# Fitting a minibinder to a Spiroplasma phosphatase

The surface this binder covers, on a protein-tyrosine-phosphatase from Spiroplasma, is made mostly of loops. It offers a cluster of acidic side chains, an exposed tyrosine and a hydrophobic patch around a tryptophan. A 78-residue minibinder lays its first two helices across it.

Target sequence: MKKIVDNLYLGDRHSAPETSKLIISCAEEIFNEQNSGETSHFQKDEIHHYFNFEDYPKEEGISKSTLSEVISLMERNIPNQEVYVHCIWGVNRSASIVFMYLVKNKKIPATSFKAAQKAFQKIYPKFSPNPGWQLFLINNFPYNNLV

Starting binder: QPMTPDEVFYAAYRLSKRNRPAIDAVLAARYEVIQAERAGAPDERIEEILERFLERLPELLPTAPVRDLARRFREATQ

Modelled complex:
């Protein structure tokens, strides 16, 4: 895992800090293991939230409403408690979501998409969005209108 | 003519979504390709990773569509 800003950690499925007060899973395959009957978001308990994101979607297959939900959850919690965000490998889905949070909340320089991506890759060199995620990130920058 | 890594992984992901060992293999191979690409690896190295992955995937998920994907990759790379 990697500390991104105060109270925000990003990493793979297995690296949640023991001090995490909120654990946000962004992987469709982990969401499916929960057998929740939900379509986009499942809160298992006070700590564990599961969001249903594909690793290899087309751009248009990425749900803005589901992204709005996870980013709002992060906005409500990061100021006050430790949050861990992950998918399987921590390089595409969870990293893209953390990147959007940072841009939207002005936590990194964001004069352009390229400048923001470069700034985030210095913090988190593993950041490697798949093509559909990359197009989404470019086309929806700076993420203020995810409704 | 050769299939790109993105073409391979898009197809393999769709075929493997409901089989946990298979989807884990898809995600691991994709990660390996990303690391190789970031290191500036030549196309031949990337093709070797894809070939190894597509030899393993039918063992984990022995379905006609998975075997067809592996066959199409081999035919496209000669």
């Amino acid at each position: 895992m990697k500390k991104i800003v105060d109270n925000l950690y990003l990493g793979d499925r297995h690296s949640a800090p023991e001090t995490s007060k909120l654990i946000i899973s962004c992987a469709e395959e982990i969401f499916n293991e929960q057998n929740s009957g939900e379509t986009s978001h499942f809160q298992k308990d006070e700590i564990h939230h599961y969001f249903n994101f594909e690793d290899y979607p087309k751009e248009e297959g990425i749900s803005k409403s589901t992204l709005s939900e996870v980013i709002s959850l992060m906005e409500r919690n990061i100021p006050n408690q430790e949050v861990y965000v992950h998918c399987i490998w921590g390089v595409n889905r969870s990293a893209s979501i953390v990147f959007m949070y940072l841009v939207k909340n002005k936590k990194i320089p964001a004069t352009s998409f390229k400048a923001a991506q470069k700034a985030f890759q210095k913090i988190y060199p593993k950041f490697s969005p798949n093509p559909g995620w990359q197009l989404f990130l470019i086309n929806n920058f700076p993420y203020n209108n995810l409704v | 003519q050769p299939m790109t890594p993105d073409e391979v992984f898009y197809a393999a992901y769709r075929l493997s979504k409901r089989n946990r060992p298979a989807i884990d293999a898809v995600l691991a191979a994709r990660y390996e390709v990303i690391q190789a690409e970031r290191a500036g690896a030549p196309d031949e190295r990337i093709e070797e990773i894809l070939e190894r992955f597509l030899e393993r995937l039918p063992e984990l998920l022995p379905t006609a569509p998975v075997r067809d994907l592996a066959r199409r990759f081999r035919e496209a790379t000669q």

All structures and effects here come from a prediction model, not from measurement, and real binding may differ. Each mutant is made from, and compared with, the baseline, meaning the best binder so far.

## Around the acidic cluster and the exposed tyrosine

Does arginine in place of Ile23 make the binder stick better? The isoleucine, on helix 2, only grazes the target's Glu29.

Prediction: No, it makes modelled binding worse. The mutant has no reliable pose to inspect, but a positive charge near Glu29 is apparently not enough, perhaps because the long side chain fits poorly.

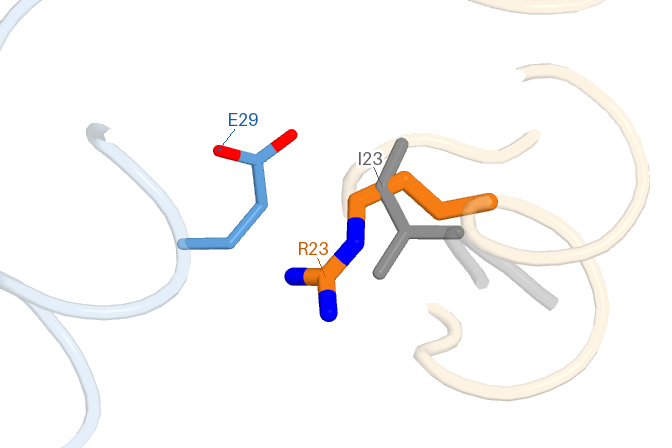
Arginine in place of Ile23 near target Glu29, with the old side chain gray, the new one orange and target residues blue. The close-ups each come from a single predicted structure, whose polar contacts are dashed; the text counts only contacts that most of the models share.

With tryptophan in place of Tyr10, does the binder become less sticky? This helix 1 tyrosine rests against the target's Tyr56 and Lys58.

Prediction: Yes, it is expected to be far less sticky. Its placement becomes uncertain, and the larger ring may not fit where the tyrosine does.

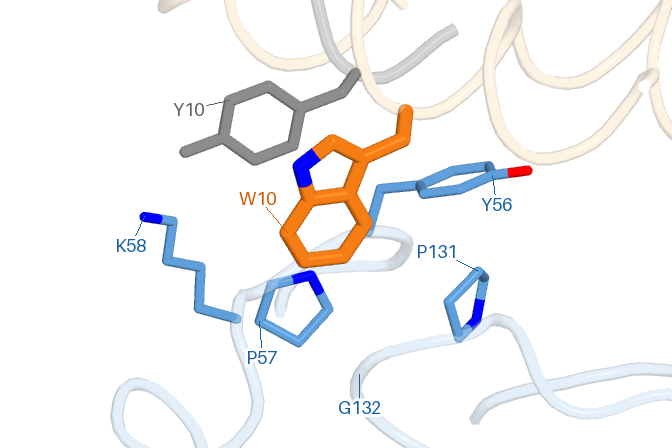
Tryptophan in place of Tyr10, with target Tyr56, Lys58 and Pro131.

Does isoleucine in place of Leu27 improve or worsen binding? The leucine nestles against the target's Glu29, Asp55 and Ile88, and its backbone hydrogen-bonds to Trp89.

Prediction: It greatly worsens computed binding, and no convincing complex forms. The two side chains are alike in size and greasiness, so the position of the branch probably matters.

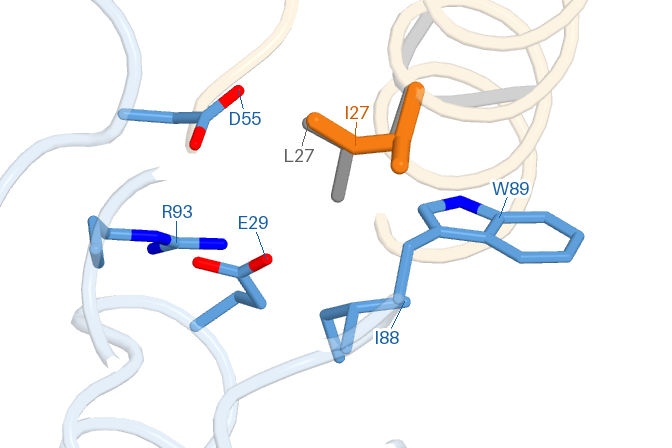
Isoleucine in place of Leu27, laid onto the baseline pose beside target Glu29, Asp55, Ile88 and Trp89.

Does histidine in place of Ile23, the residue that brushes target Glu29, make the binder stick better?

Prediction: Yes, modelled binding improves greatly, and this mutant becomes the baseline. His23 both presses against Glu29 and hydrogen-bonds to it, suggesting that a compact polar ring suits this carboxylate better than isoleucine or arginine. The gain comes despite losses elsewhere: binder Arg14 gives up its salt bridge to target Glu54, and binder Leu27 its contacts with target Ile88 and Trp89.

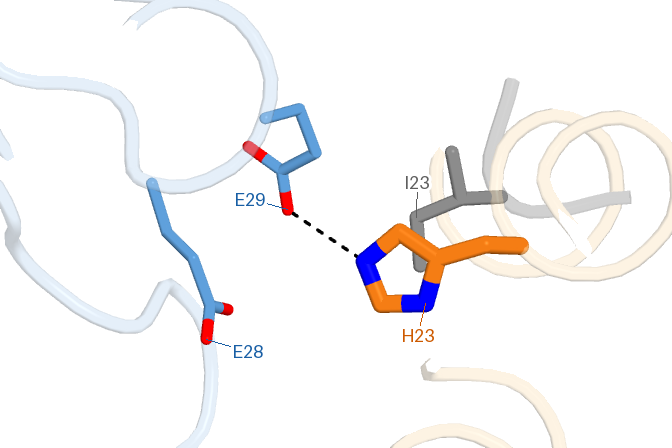
Histidine in place of Ile23, with target Glu28 and Glu29.

## The aromatic contacts

With aspartate in place of Ala28 and phenylalanine in place of Tyr31, does the binder become less sticky? Ala28 skims the target's Trp89, while Tyr31 lies on Trp89 and Val91.

Prediction: No, it is expected to be about equally sticky, so the baseline stands. Both new residues keep the old contacts, and binder Arg14 regains its salt bridge to target Glu54. A neutral pair does not tell us that each mutation is neutral.

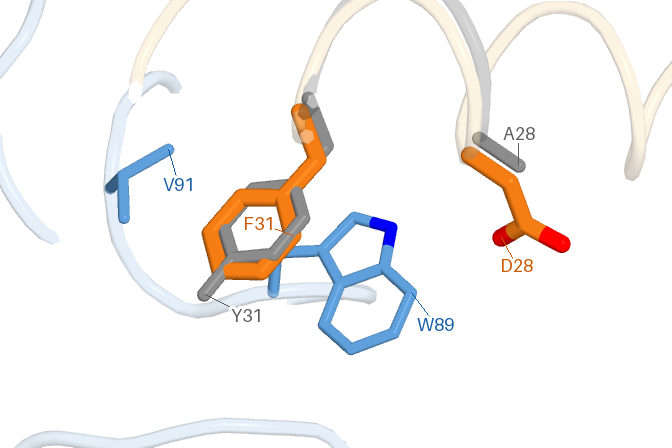
Aspartate in place of Ala28 and phenylalanine in place of Tyr31, with target Trp89 and Val91.

Does leucine in place of Phe9 improve or worsen binding? The phenylalanine leans on the target's Tyr56.

Prediction: It worsens computed binding sharply. Leucine still reaches Tyr56, but binder Tyr13 no longer rests on target Glu54. A flat aromatic ring may seat helix 1 in a way that a branched side chain cannot.

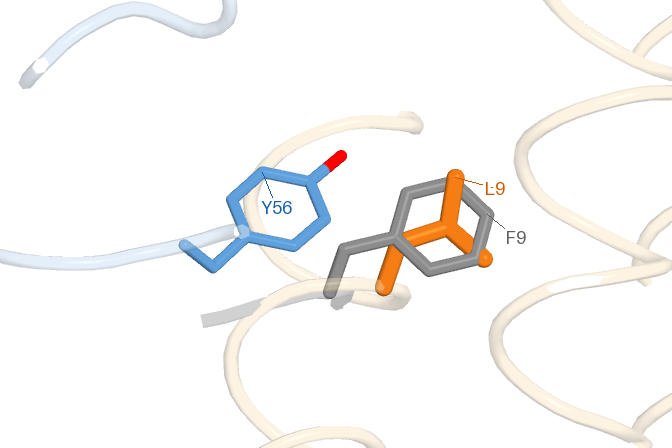
Leucine in place of Phe9, with target Tyr56.

Does phenylalanine in place of Tyr31, on its own, make the binder stick better? This removes the hydroxyl from the ring covering target Trp89 and Val91.

Prediction: No, it makes modelled binding worse. Phenylalanine touches the same residues, so the contacts do not explain the drop. Comparison with the earlier pair suggests that Asp28 offsets the cost there.

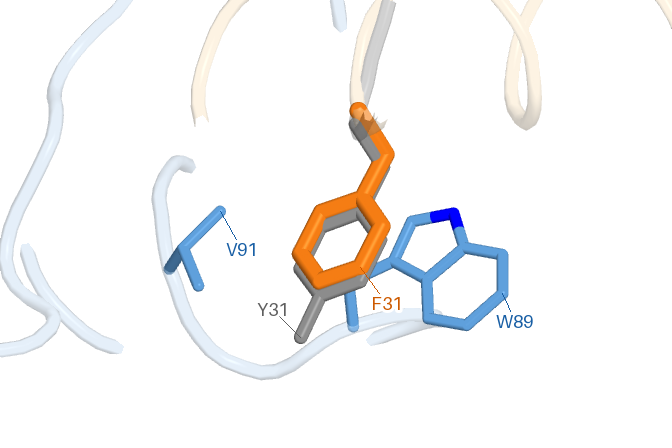
Phenylalanine in place of Tyr31, with target Trp89 and Val91.

## Along helix 2 and across to helix 1

With proline in place of Leu27 and histidine in place of Arg38, does the binder become less sticky? In this baseline, Leu27 sits against target Glu29 and Asp55, and Arg38 hydrogen-bonds to the backbone of target Pro125.

Prediction: Yes, it is expected to be much less sticky, with no dependable pose. Proline tends to disrupt helices and is the natural suspect, but the two effects cannot be separated.

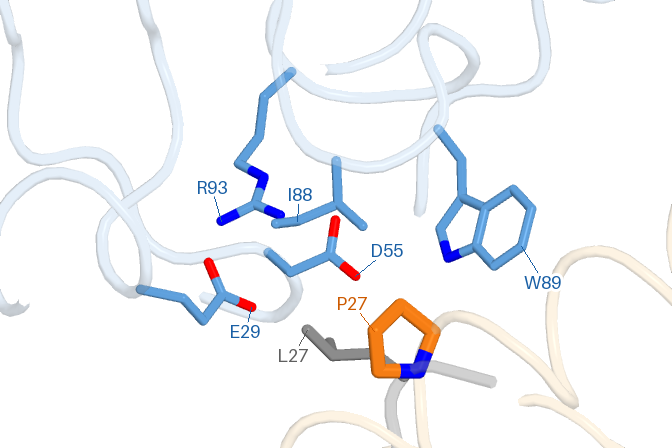
Proline in place of Leu27, with target Glu29, Asp55, Ile88 and Trp89.

Do serine in place of Arg30 and glutamate in place of Arg38 improve or worsen binding? Arg30 lies against target Tyr56 and hydrogen-bonds to Asn130, while Arg38 reaches the backbone of target Pro125.

Prediction: They worsen computed binding severely and leave the pose unresolved. Serine is probably too short to do Arg30's job, and glutamate cannot donate a hydrogen bond to a backbone carbonyl. Either could contribute.

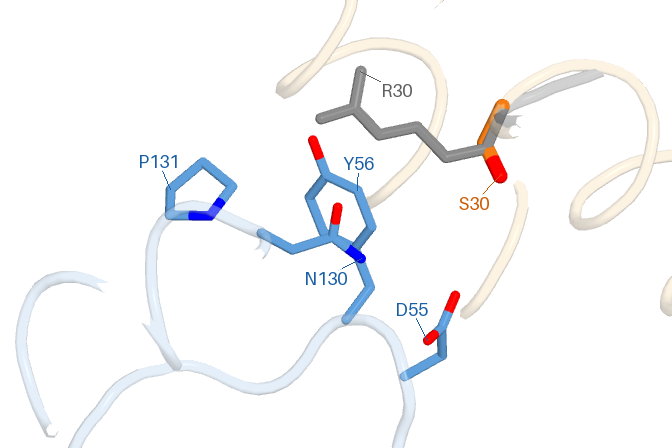
Serine in place of Arg30, laid onto the baseline pose beside target Tyr56, Asn130 and Pro131.

Does tyrosine in place of Leu27, which contacts target Glu29 and Asp55, make the binder stick better?

Prediction: No, modelled binding is far worse. The binder cannot be placed with confidence, plausibly because the ring is too bulky for the space leucine fills.

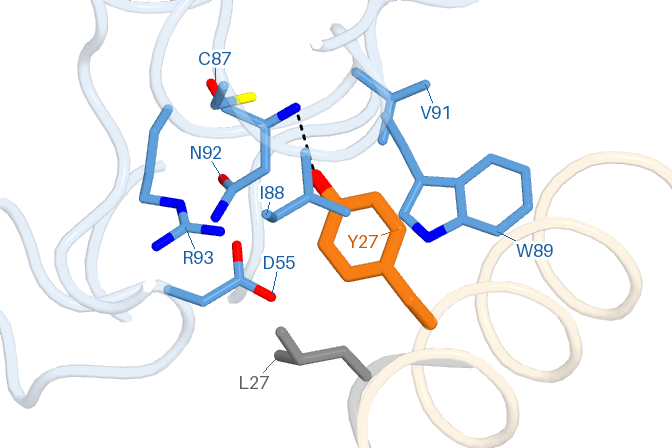
Tyrosine in place of Leu27, with target Asp55, Ile88, Trp89 and Arg93.

With isoleucine in place of Phe9 and glutamate in place of Arg30, does the binder become less sticky? Both original residues touch the target's Tyr56, and Arg30 also bonds to its Asn130.

Prediction: Yes, it is expected to be far less sticky, and no trustworthy pose emerges. Support for Tyr56 may fail at both positions, and the glutamate brings negative charge near target Asp55. Neither mutation can be singled out.

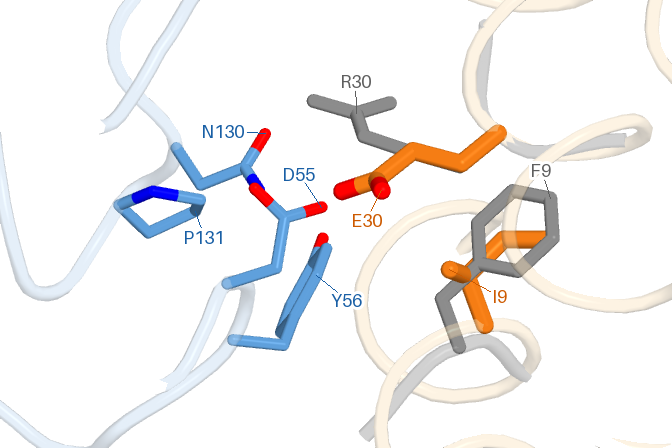
Isoleucine in place of Phe9 and glutamate in place of Arg30, laid onto the baseline pose beside target Asp55, Tyr56 and Asn130.

Do glutamine in place of Arg14 and isoleucine in place of His23 improve or worsen binding? Arg14 currently just brushes target Tyr56, while His23 holds target Glu29.

Prediction: They greatly worsen computed binding, leaving the arrangement uncertain. Undoing the helpful His23 mutation is a likely cause, although the glutamine may share the blame.

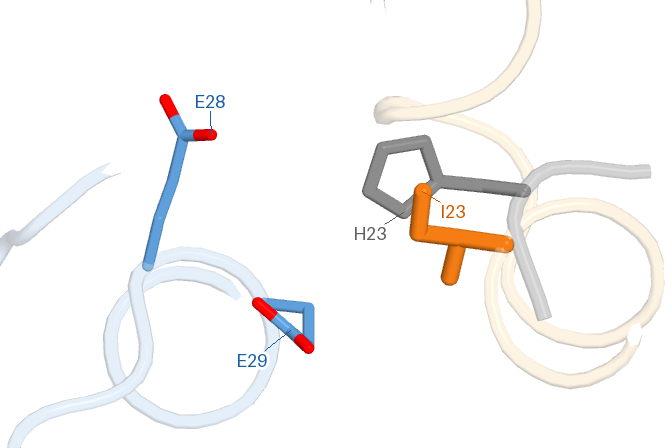
Isoleucine in place of His23, with target Glu28 and Glu29.

## Backbone contacts and helix 4

Do glutamine in place of Arg38 and glutamine in place of Thr77 make the binder stick better? Arg38 bonds to the backbone of target Pro125, whereas Thr77, on helix 4, has no lasting contact with the target.

Prediction: Yes, modelled binding improves, and both mutations join the baseline. Gln38 hydrogen-bonds to target Ser128, Gln77 stays out of the interface, and binder Arg14 recovers its salt bridge to target Glu54. An amide can both donate and accept hydrogen bonds, which may suit this loop, but neither mutation is tested alone.

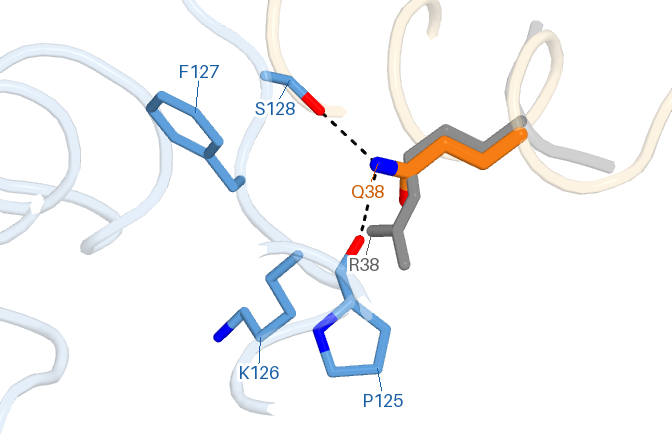
Glutamine in place of Arg38, with target Pro125, Lys126, Phe127 and Ser128.

With histidine in place of Arg14, does the binder become less sticky? The arginine now pairs with target Glu54 and hydrogen-bonds to the backbone of target Tyr56.

Prediction: No, it is expected to be stickier, and His14 enters the baseline. The backbone hydrogen bond survives, while the salt bridge goes and binder Tyr10 loses touch with target Lys58. These contacts do not explain the gain, though they suggest that the salt bridge is dispensable.

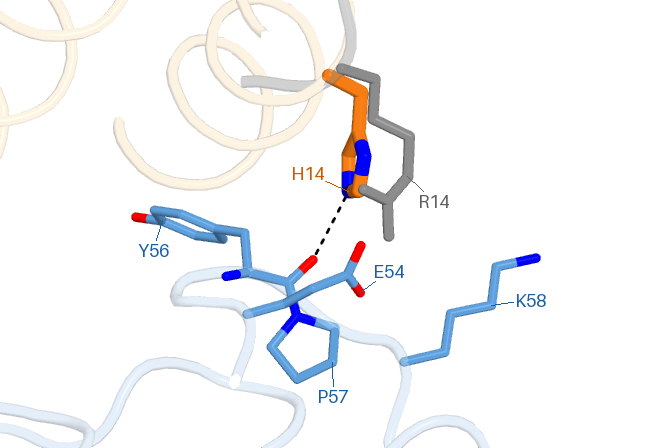
Histidine in place of Arg14, with target Glu54, Tyr56 and Lys58.

Does proline in place of Ala64 improve or worsen binding? This helix 4 alanine makes no consistent contact with the target.

Prediction: Neither; it looks neutral in the model and is not carried forward. The proline also stays clear of the target, which probably explains why so little changes.

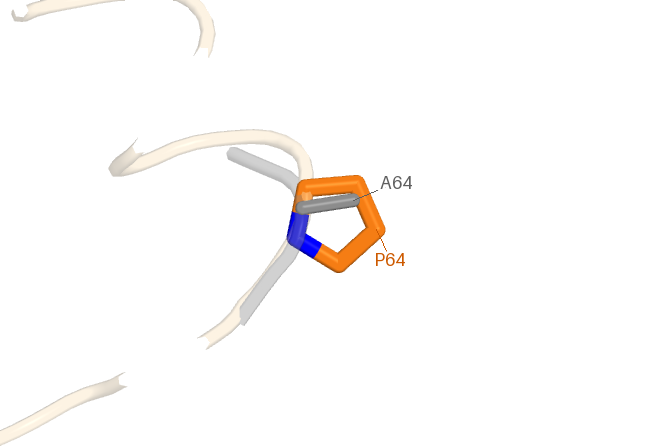
Proline in place of Ala64, with no target residue near enough to draw.

## The hydrophobic patch and the start of helix 1

Does aspartate in place of Leu27 make the binder stick better? In the current baseline, the leucine touches target Glu29, Asp55 and once again Ile88, and its backbone bond to target Trp89 is back.

Prediction: No, it makes modelled binding much worse, with no credible pose. A carboxylate here would likely be repelled by Glu29 and Asp55 while also giving up hydrophobic contact.

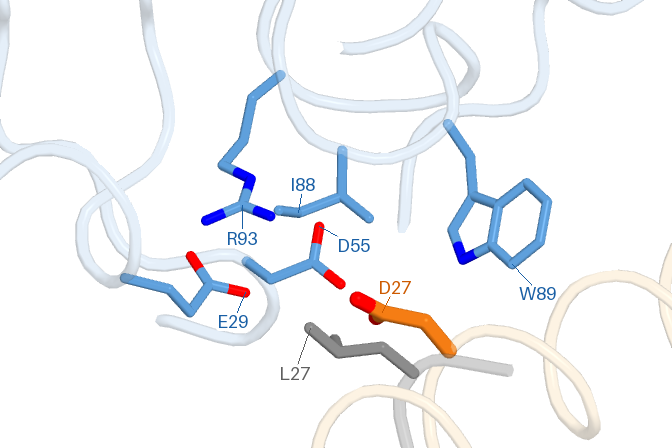
Aspartate in place of Leu27, with target Glu29, Asp55, Ile88 and Trp89.

With glutamate in place of Asp6, does the binder become less sticky? The aspartate hydrogen-bonds to the target's Tyr56 and rests on its Pro131.

Prediction: Yes, it is expected to be far less sticky. Glu6 keeps the Pro131 contact but loses the hydrogen bond. The charge is unchanged, so the extra methylene probably moves the carboxylate out of position.

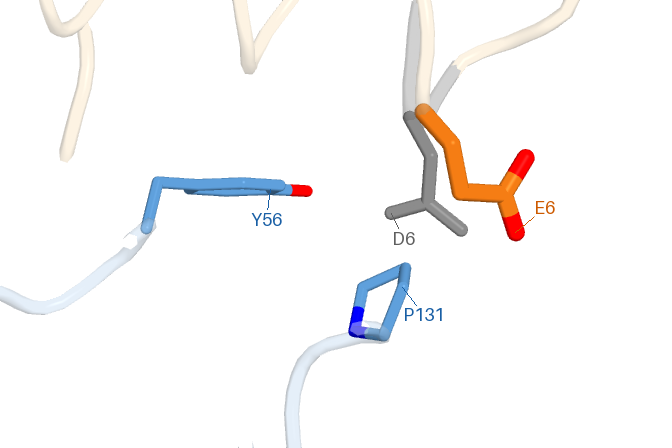
Glutamate in place of Asp6, with target Tyr56 and Pro131.

Do glutamine in place of Leu27 and arginine in place of Ala28 improve or worsen binding? Leu27 meets target Glu29, Asp55, Ile88 and Trp89, while Ala28 only just reaches Trp89.

Prediction: They worsen computed binding greatly, and the pose is unreliable. Losing the leucine fits the other results at position 27, though a bulky Arg28 could add to the damage.

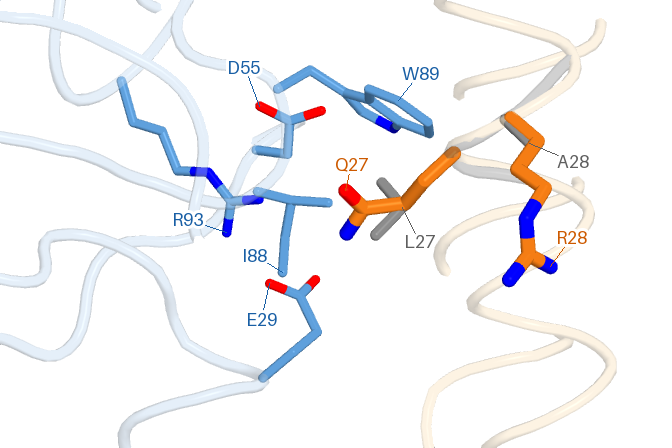
Glutamine in place of Leu27 and arginine in place of Ala28, laid onto the baseline pose beside target Glu29, Asp55, Ile88 and Trp89.

## The whole interface

The best design has histidine in place of both Arg14 and Ile23, and glutamine in place of both Arg38 and Thr77. It is predicted to bind far better than the starting binder, and its interface is modelled with confidence.

Final binder: QPMTPDEVFYAAYHLSKRNRPAHDAVLAARYEVIQAEQAGAPDERIEEILERFLERLPELLPTAPVRDLARRFREAQQ

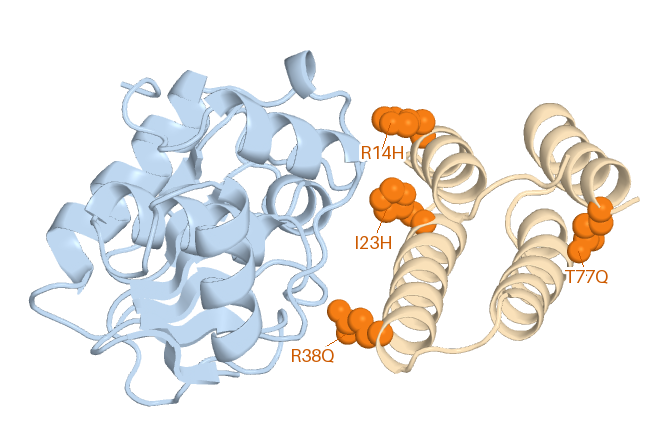
The final complex, with the target pale blue, the binder pale orange and the side chains that differ from the start as orange spheres.

What does this target want from a binder? The predictions favor surrounding its Tyr56 with closely fitted side chains: a short aspartate at binder position 6, phenylalanine at 9 and tyrosine at 10. Binder Arg30 belongs to this group too, although it is only ever changed alongside another residue. At the target's hydrophobic patch, they favor leucine at 27 over every replacement tried, and tyrosine at 31.

Toward the acidic cluster, the predictions favor histidine at 23, hydrogen-bonded to target Glu29. Binder Tyr13, Lys17 and Arg20 also engage the target's acidic residues, but their importance is untested. Positive charge is not always preferred: histidine does better than arginine at 14, and glutamine at 38, introduced together with Gln77, ends up bonding to both Ser128 and the Pro125 backbone of the target.

The predictions argue against enlarging the ring at 10, replacing the ring at 9 with an aliphatic chain, lengthening the acid at 6, or changing shape or polarity at 27. On this surface, even a conservative mutation can carry a large predicted cost.